# Substitutions in a minibinder against FlgN

The target was flagellar protein FlgN from an Armatimonadota bacterium.

Target sequence: MRAIEELSDALLECLKDVSDLLDRGIAVADTQRDALISNDAEAIAISCTSYQEILRRLAQADERAAAVAAKMAEASGRADENINVESIIDDVDTPYAPLMSAELMRISELAKRLKDANEINSALLNNGLEIIASCLRIVAQEPEPTVYSKQAAFSGSASNTLSLDWRV

Starting binder: MIEEFEKEAEEFVEFVKKILKSGLSKKDKAEKIARRLDKFRKKIEEKAKKSGDDSSYLNYAFRNYFKQAVFALLLKLLK

Computed backbone of the complex, before any changes:
Amino acid sequence: MRAIEELSDALLECLKDVSDLLDRGIAVADTQRDALISNDAEAIAISCTSYQEILRRLAQADERAAAVAAKMAEASGRADENINVESIIDDVDTPYAPLMSAELMRISELAKRLKDANEINSALLNNGLEIIASCLRIVAQEPEPTVYSKQAAFSGSASNTLSLDWRV
Amino acid sequence: MIEEFEKEAEEFVEFVKKILKSGLSKKDKAEKIARRLDKFRKKIEEKAKKSGDDSSYLNYAFRNYFKQAVFALLLKLLK
């Protein structure tokens, strides 16, 4: 039981890390939505850096949780390749079980909220990328302008974001 | 999974920078970047399908992250 209690404590810690990172991810996703709506390239880039760190830590925390759950399954006489953390928690008879179960419920709710926020952002991104691709195809088909004009050469909303001064 | 998406985004960014620095005409640059962007979007979706949906919120989030990074870069480079 000492080993299973140590593994349960470690799993609870991993689950709390996941919950915290999901909360922070939702906040960043909401910030990203606002930046995408306003087409604010700097705000998008800043939020991407924050989001990348959160996602990297989430993937690491998920991997750690899975590894601890696998060790718990071995200690309980179950050796599954696809570990169901909820079922493993149900099998342990320790004071940690109700705490882990509550954390799993919180994670499930937060993951759904993050997924919903990401679906909104995905639609905004797909639309923005399609507009850029369309503007690029229009430029690829047009004769080259011989006179620079800041406002005159293009049609469509995204055409005003494409400058004749192509910077690198 | 993360490494695969990161690699695709890095390759796309490197390609766009090379094309912008090239001696190609503006029309040729725009055509090559548009085709590469379409390929990048398709590759991200294909790799996401290969990874499965067991961690759907992470998979979806990483797809969005790399699309966002590419979108922000394009907004800055194509001003």

All structures and binding outcomes here were computed, not measured.

## 1. F62G

Binder F62, in helix 3, packed against target L55 and A59. Following F62G, predicted binding was essentially unaltered, and the starting design remained the baseline. Glycine only grazed L55, which suggested that the ring added little at this site.

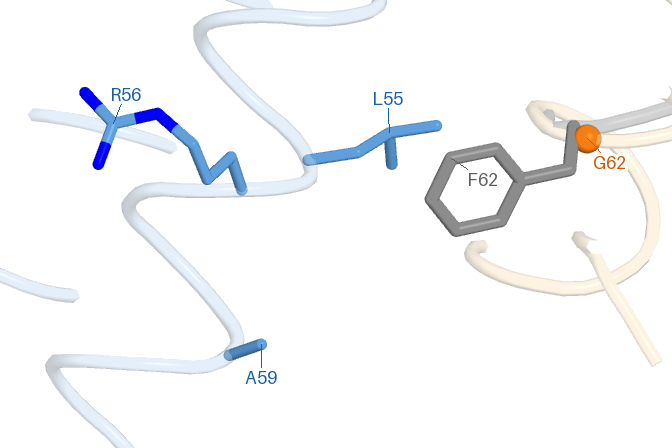
F62G beside target L55, R56 and A59, with the old side chain gray, the new one orange and target residues blue. These views use one predicted model apiece and draw its polar contacts as dashes; some don't hold up in repeat predictions, and the text doesn't count them.

## 2. E6L+L78D

Binder E6, in helix 1, had no steady target contact, while L78, in helix 3, lay against target L136 and W166. The pair was evaluated for its effect on predicted binding, and the call was unfavorable. The variant had no reliable pose and was dropped. A carboxylate facing nonpolar side chains was a plausible cause, though L78D was not tested alone.

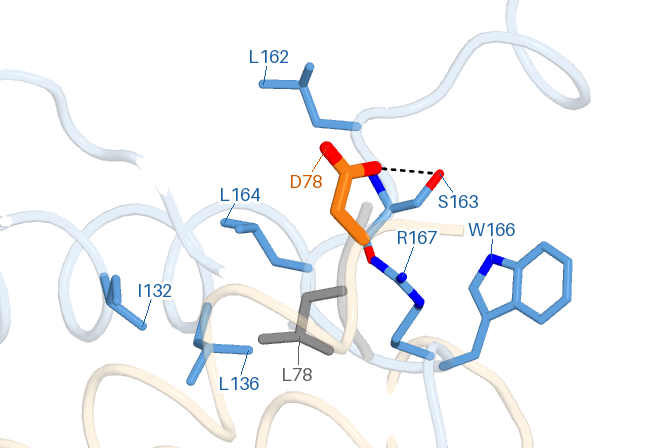
L78D near target I132, L136 and W166.

## 3. R41H+Y57F

Binder R41, in helix 2, rested on target L129 and formed a salt bridge with E130. Binder Y57, in helix 3, contacted target L22 and A111 and hydrogen-bonded to D62. In the presence of R41H+Y57F, modelled binding appeared diminished, and neither substitution was kept. The binder could not be placed with confidence. Histidine is shorter than arginine and usually neutral, and phenylalanine lacks the hydroxyl, so either polar link could have been lost.

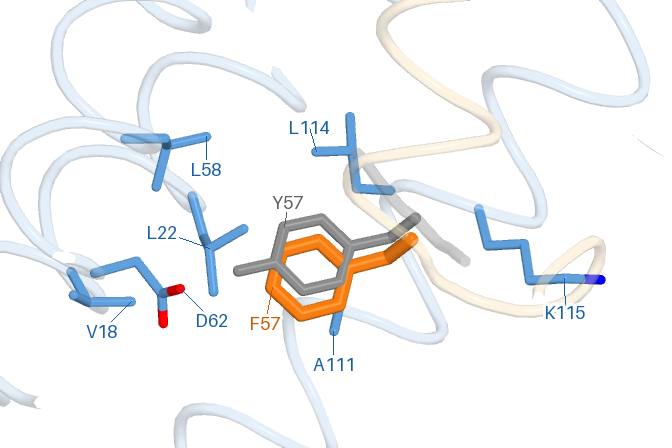
Y57F with target L22, D62 and A111.

## 4. Y57P+F71A

Binder Y57 sat by target L22, D62 and A111, while F71, further along helix 3, nestled among target L36, I44, L125, G128, L129 and I132. When Y57P+F71A was introduced into the baseline, predicted binding was weakened, and the pair was discarded. No dependable pose emerged. Proline can distort a helix, and alanine would leave the hydrophobic pocket largely empty; either could have been responsible.

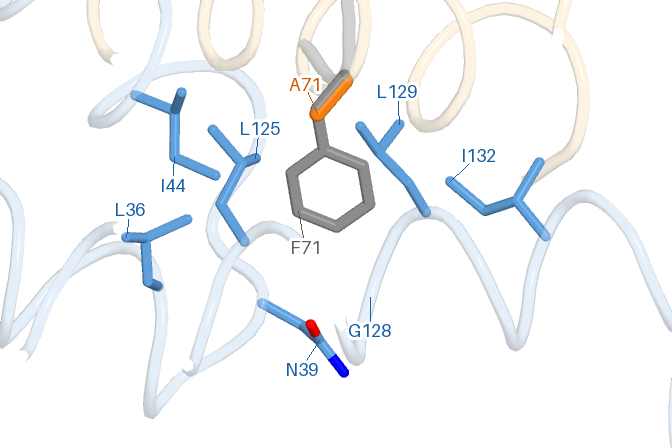
F71A amid target L36, I44, L125, L129 and I132.

## 5. L20M+I33V

Binder L20, in helix 1, touched target W166 and V168, and I33, in helix 2, touched target L136 and W166. Following L20M+I33V, computed binding was about the same, so the baseline stood. M20 made no lasting contact, V33 retained L136, and binder Y57 picked up target L58. The lost contacts with the target's C-terminal tail seemed dispensable.

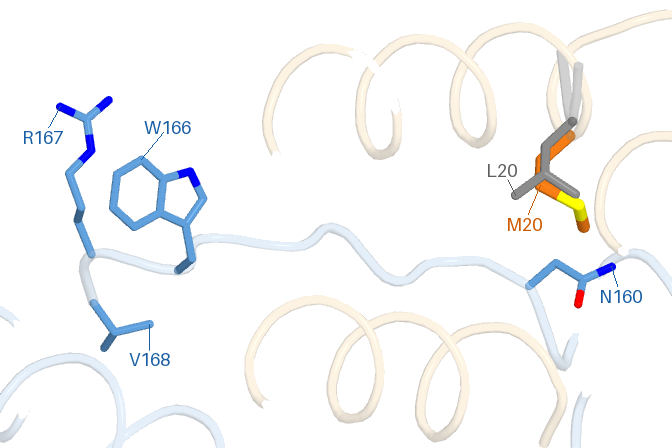
L20M near target W166 and V168.

## 6. K26R+K76E

Binder K26, in helix 2, lay against target V139, L164 and W166, while K76, in helix 3, brushed target A41. The pair was evaluated for its effect on predicted binding, and the call was strongly favorable. This variant became the baseline.

The pose shifted. R26 formed a salt bridge with target E142 and met P145, while E76 had no steady partner. Binder L20 traded target W166 for F154, which binder A30 also reached. Arginine's long, guanidinium-tipped side chain suits a carboxylate and may have helped, but the charge reversal at 76 could also have contributed.

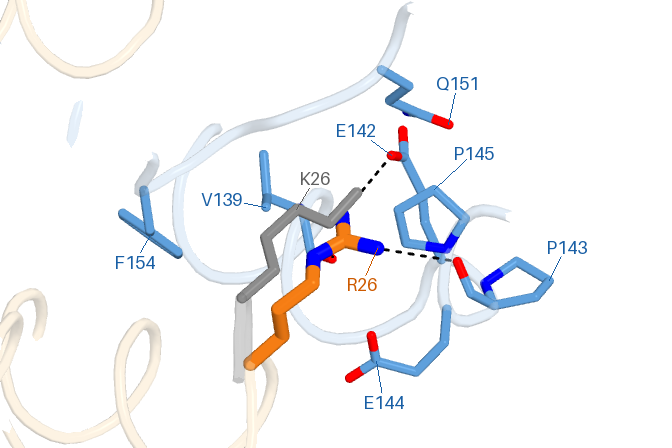
K26R with target V139, E142, P145 and F154.

## 7. K27Q+Y65N

Binder K27, in helix 2, touched target A140, and Y65, in helix 3, packed against target C48, Y51 and Q52. In the presence of K27Q+Y65N, modelled binding appeared enhanced, and both substitutions were carried forward.

Q27 kept A140 and hydrogen-bonded to the backbone of target E142. N65 stayed against C48 and Y51 while hydrogen-bonding to target Q32 and the C48 backbone. Both amides thus found polar partners, and the smaller residue at 65 may have let helix 3 settle better. Their shares of the gain were not separated.

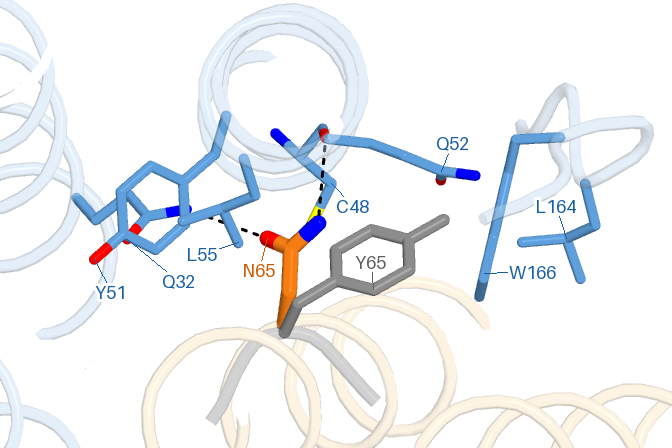
Y65N beside target Q32, C48, Y51 and Q52.

## 8. R26Y+K79L

Binder R26 paired with target E142 and contacted V139, P145 and F154. The binder's terminal K79 only skimmed target A152. When R26Y+K79L was introduced into the baseline, predicted binding was greatly weakened, and the variant was rejected. Its pose was uncertain. Tyrosine cannot form the salt bridge, which offered one explanation, although replacing an end-of-chain charge with leucine may also have hurt.

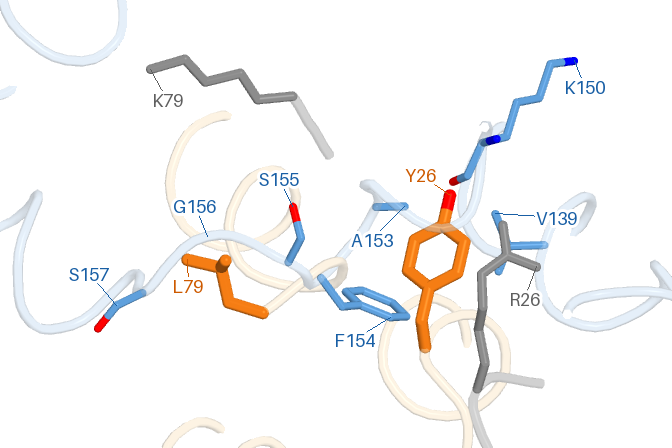
R26Y+K79L laid onto the baseline pose, near target V139, A153 and F154.

## 9. A61S+F62Y

In helix 3, binder A61 sat against target Y51 and L55, and F62 against target L55 and V168. Following A61S+F62Y, computed binding was reduced, and the baseline was retained.

S61 hydrogen-bonded to target Y51 and N118, and Y62 to the backbone of target R56, but binder Y57 lost target L114 and binder F66 lost target V168. The new hydrogen bonds may not have repaid the cost of stripping water from the added hydroxyls.

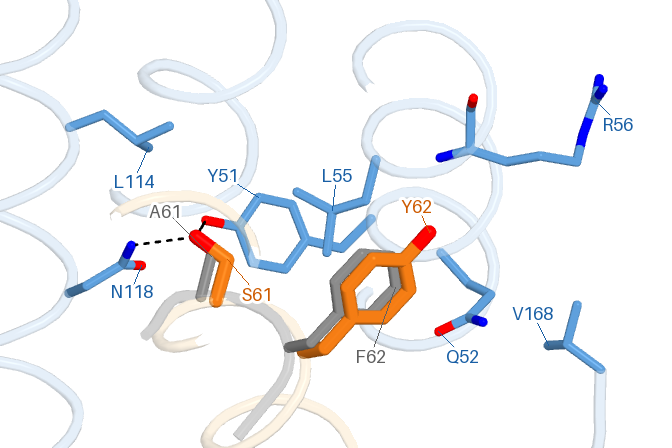
A61S+F62Y with target Y51, L55, R56 and N118.

## 10. F66Q+K79Q

Binder F66, in helix 3, rested on target W166 and V168, while K79 grazed target A152. The pair was evaluated for its effect on predicted binding, and the call was unfavorable, so it was set aside.

Q66 hydrogen-bonded to target Q52, as did binder E6 and N65, and Q79 had no stable contact. Binder R26 and A30 both lost target F154. Trading nonpolar packing for polar contacts may have been costly, but this variant, like variant 8, also removed K79.

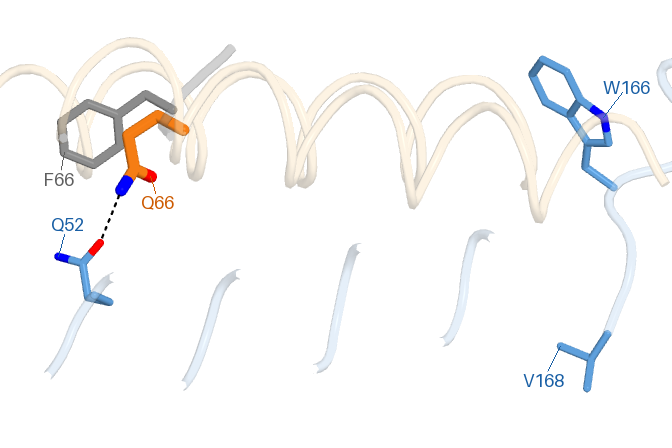
F66Q near target Q52, W166 and V168.

## 11. L78M

Binder L78 packed against target I132 and L136. In the presence of L78M, modelled binding appeared unaffected, and leucine was kept. M78 contacted target C135, L136 and A153, and binder L73 gained target T161. This patch apparently accepted either hydrophobic side chain, consistent with aspartate having been the liability in variant 2.

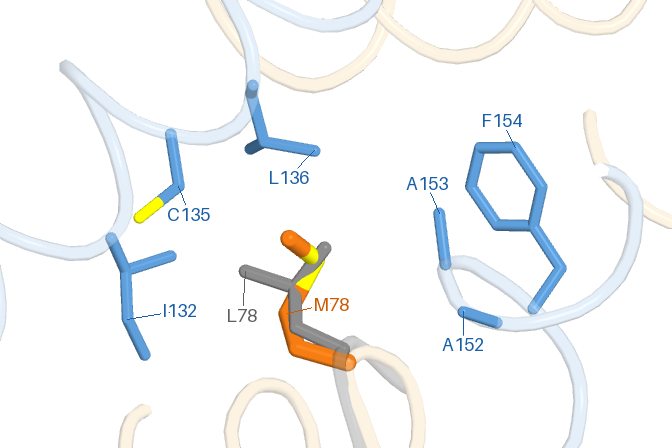
L78M among target I132, C135, L136 and A153.

## 12. A61F+E76D

Binder A61 faced target Y51 and L55, and E76 now touched target T161. When A61F+E76D was introduced into the baseline, predicted binding was sharply weakened, and neither substitution was adopted.

F61 reached target L114 and N118 as well as Y51 and L55, while D76 only brushed target A41. The pose moved, and binder R26, A30 and F66 lost contacts with the target's tail. The ring probably crowded a site suited to alanine, though aspartate's poor helix propensity may have added to the loss.

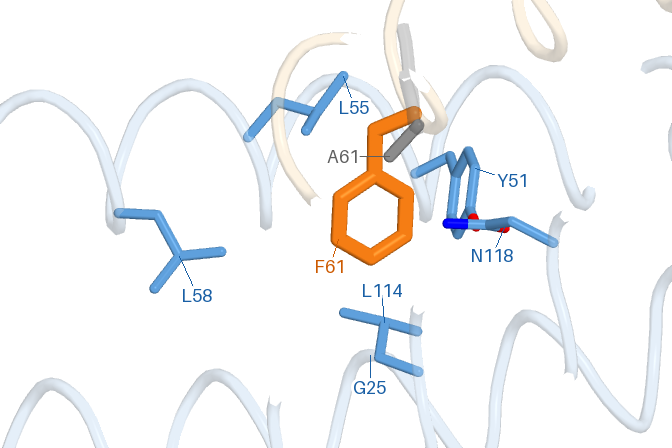
A61F against target Y51, L55, L114 and N118.

## 13. R41L+L77V

Binder R41 lay on target L129 and paired with E130. Binder L77, late in helix 3, touched target A158 and shared a backbone hydrogen bond with F154. Following R41L+L77V, computed binding was largely unaltered, and the baseline stayed.

L41 scarcely reached L129, and V77 packed against F154. The E130 salt bridge therefore seemed nonessential here, which pointed tentatively to Y57F as the cause of the loss in variant 3.

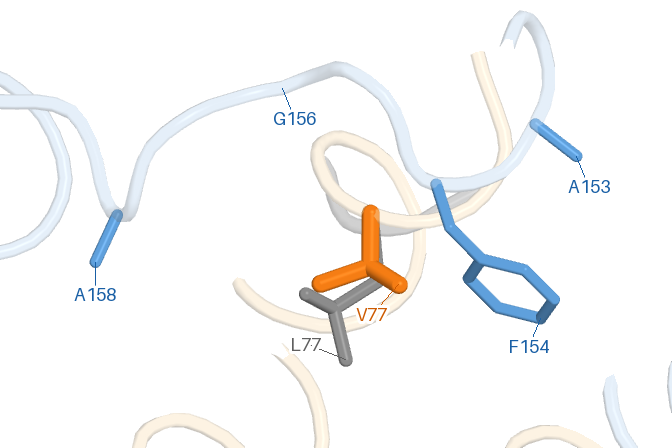
L77V near target F154 and A158.

## 14. E6A+S55T

In this baseline, binder E6 contacted target R167 and V168 and hydrogen-bonded to the V168 backbone. Binder S55, in a loop, skimmed target K115. The pair was evaluated for its effect on predicted binding, and the call was neutral, so it was not carried forward.

A6 barely reached W166 and V168, and T55 made no steady contact, while binder E10 gained target W166. Contacts with the end of the tail again looked interchangeable.

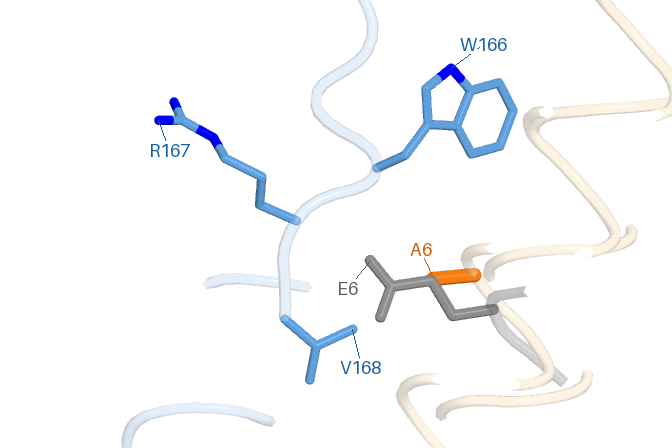
E6A beside target W166, R167 and V168.

## 15. Q68A

Binder Q68, in helix 3, hydrogen-bonded to target Q32 and packed against Q32 and L125. In the presence of Q68A, modelled binding appeared enhanced, and the substitution was kept.

A68 retained only L125. Binder R41 gained packing against target E130 and binder K67 against target L129, while binder F66 lost target V168. Alanine favors helices and may have relieved crowding. With binder N65 also bonded to Q32, the glutamine's hydrogen bond was perhaps redundant.

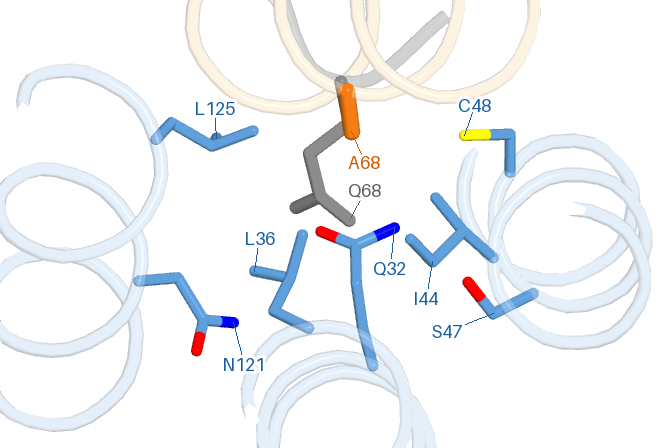
Q68A with target Q32, I44, C48 and L125.

## What the predictions favored

The best design carried K26R+K27Q+Y65N+Q68A+K76E. It had a confidently modelled interface and was predicted to bind far better than the start.

Final binder: MIEEFEKEAEEFVEFVKKILKSGLSRQDKAEKIARRLDKFRKKIEEKAKKSGDDSSYLNYAFRNNFKAAVFALLLELLK

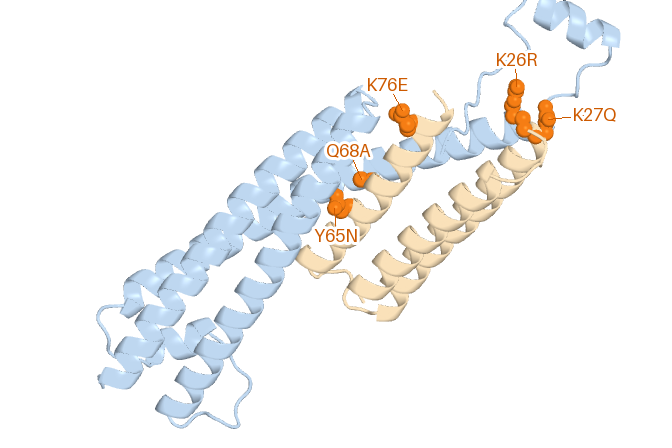
The final complex, with the target pale blue, the binder pale orange and side chains that differ from the start as orange spheres.

The predictions favored binder helices 2 and 3 laid along the target's helices. Hydrophobic residues carried much of the interface: binder F71 in the pocket around target L36, I44 and L129, binder L74, L75 and L78 on target I132, and binder A30, I33 and A34 on target L136. Small side chains suited the middle of helix 3, with alanine at 61 and 68 and asparagine at 65, though only Q68A was isolated as a gain.

Polar anchors surrounded this core: binder Y57 to target D62, binder D38 to target R137, and binder K67 to target N126. The models also favored R26 and Q27 in the binder, although their links to target E142 did not persist in the final design. Binder positions 6, 20, 41 and 62 tolerated at least some change, and contacts with the target's tail came and went.

On the evidence of paired substitutions, the predictions argued against bulk or a hydroxyl at binder position 61, replacing Y57, shrinking F71, an acid at 78, tyrosine at 26 and glutamine at 66. Extra contacts or hydrogen bonds alone did not ensure stronger predicted binding.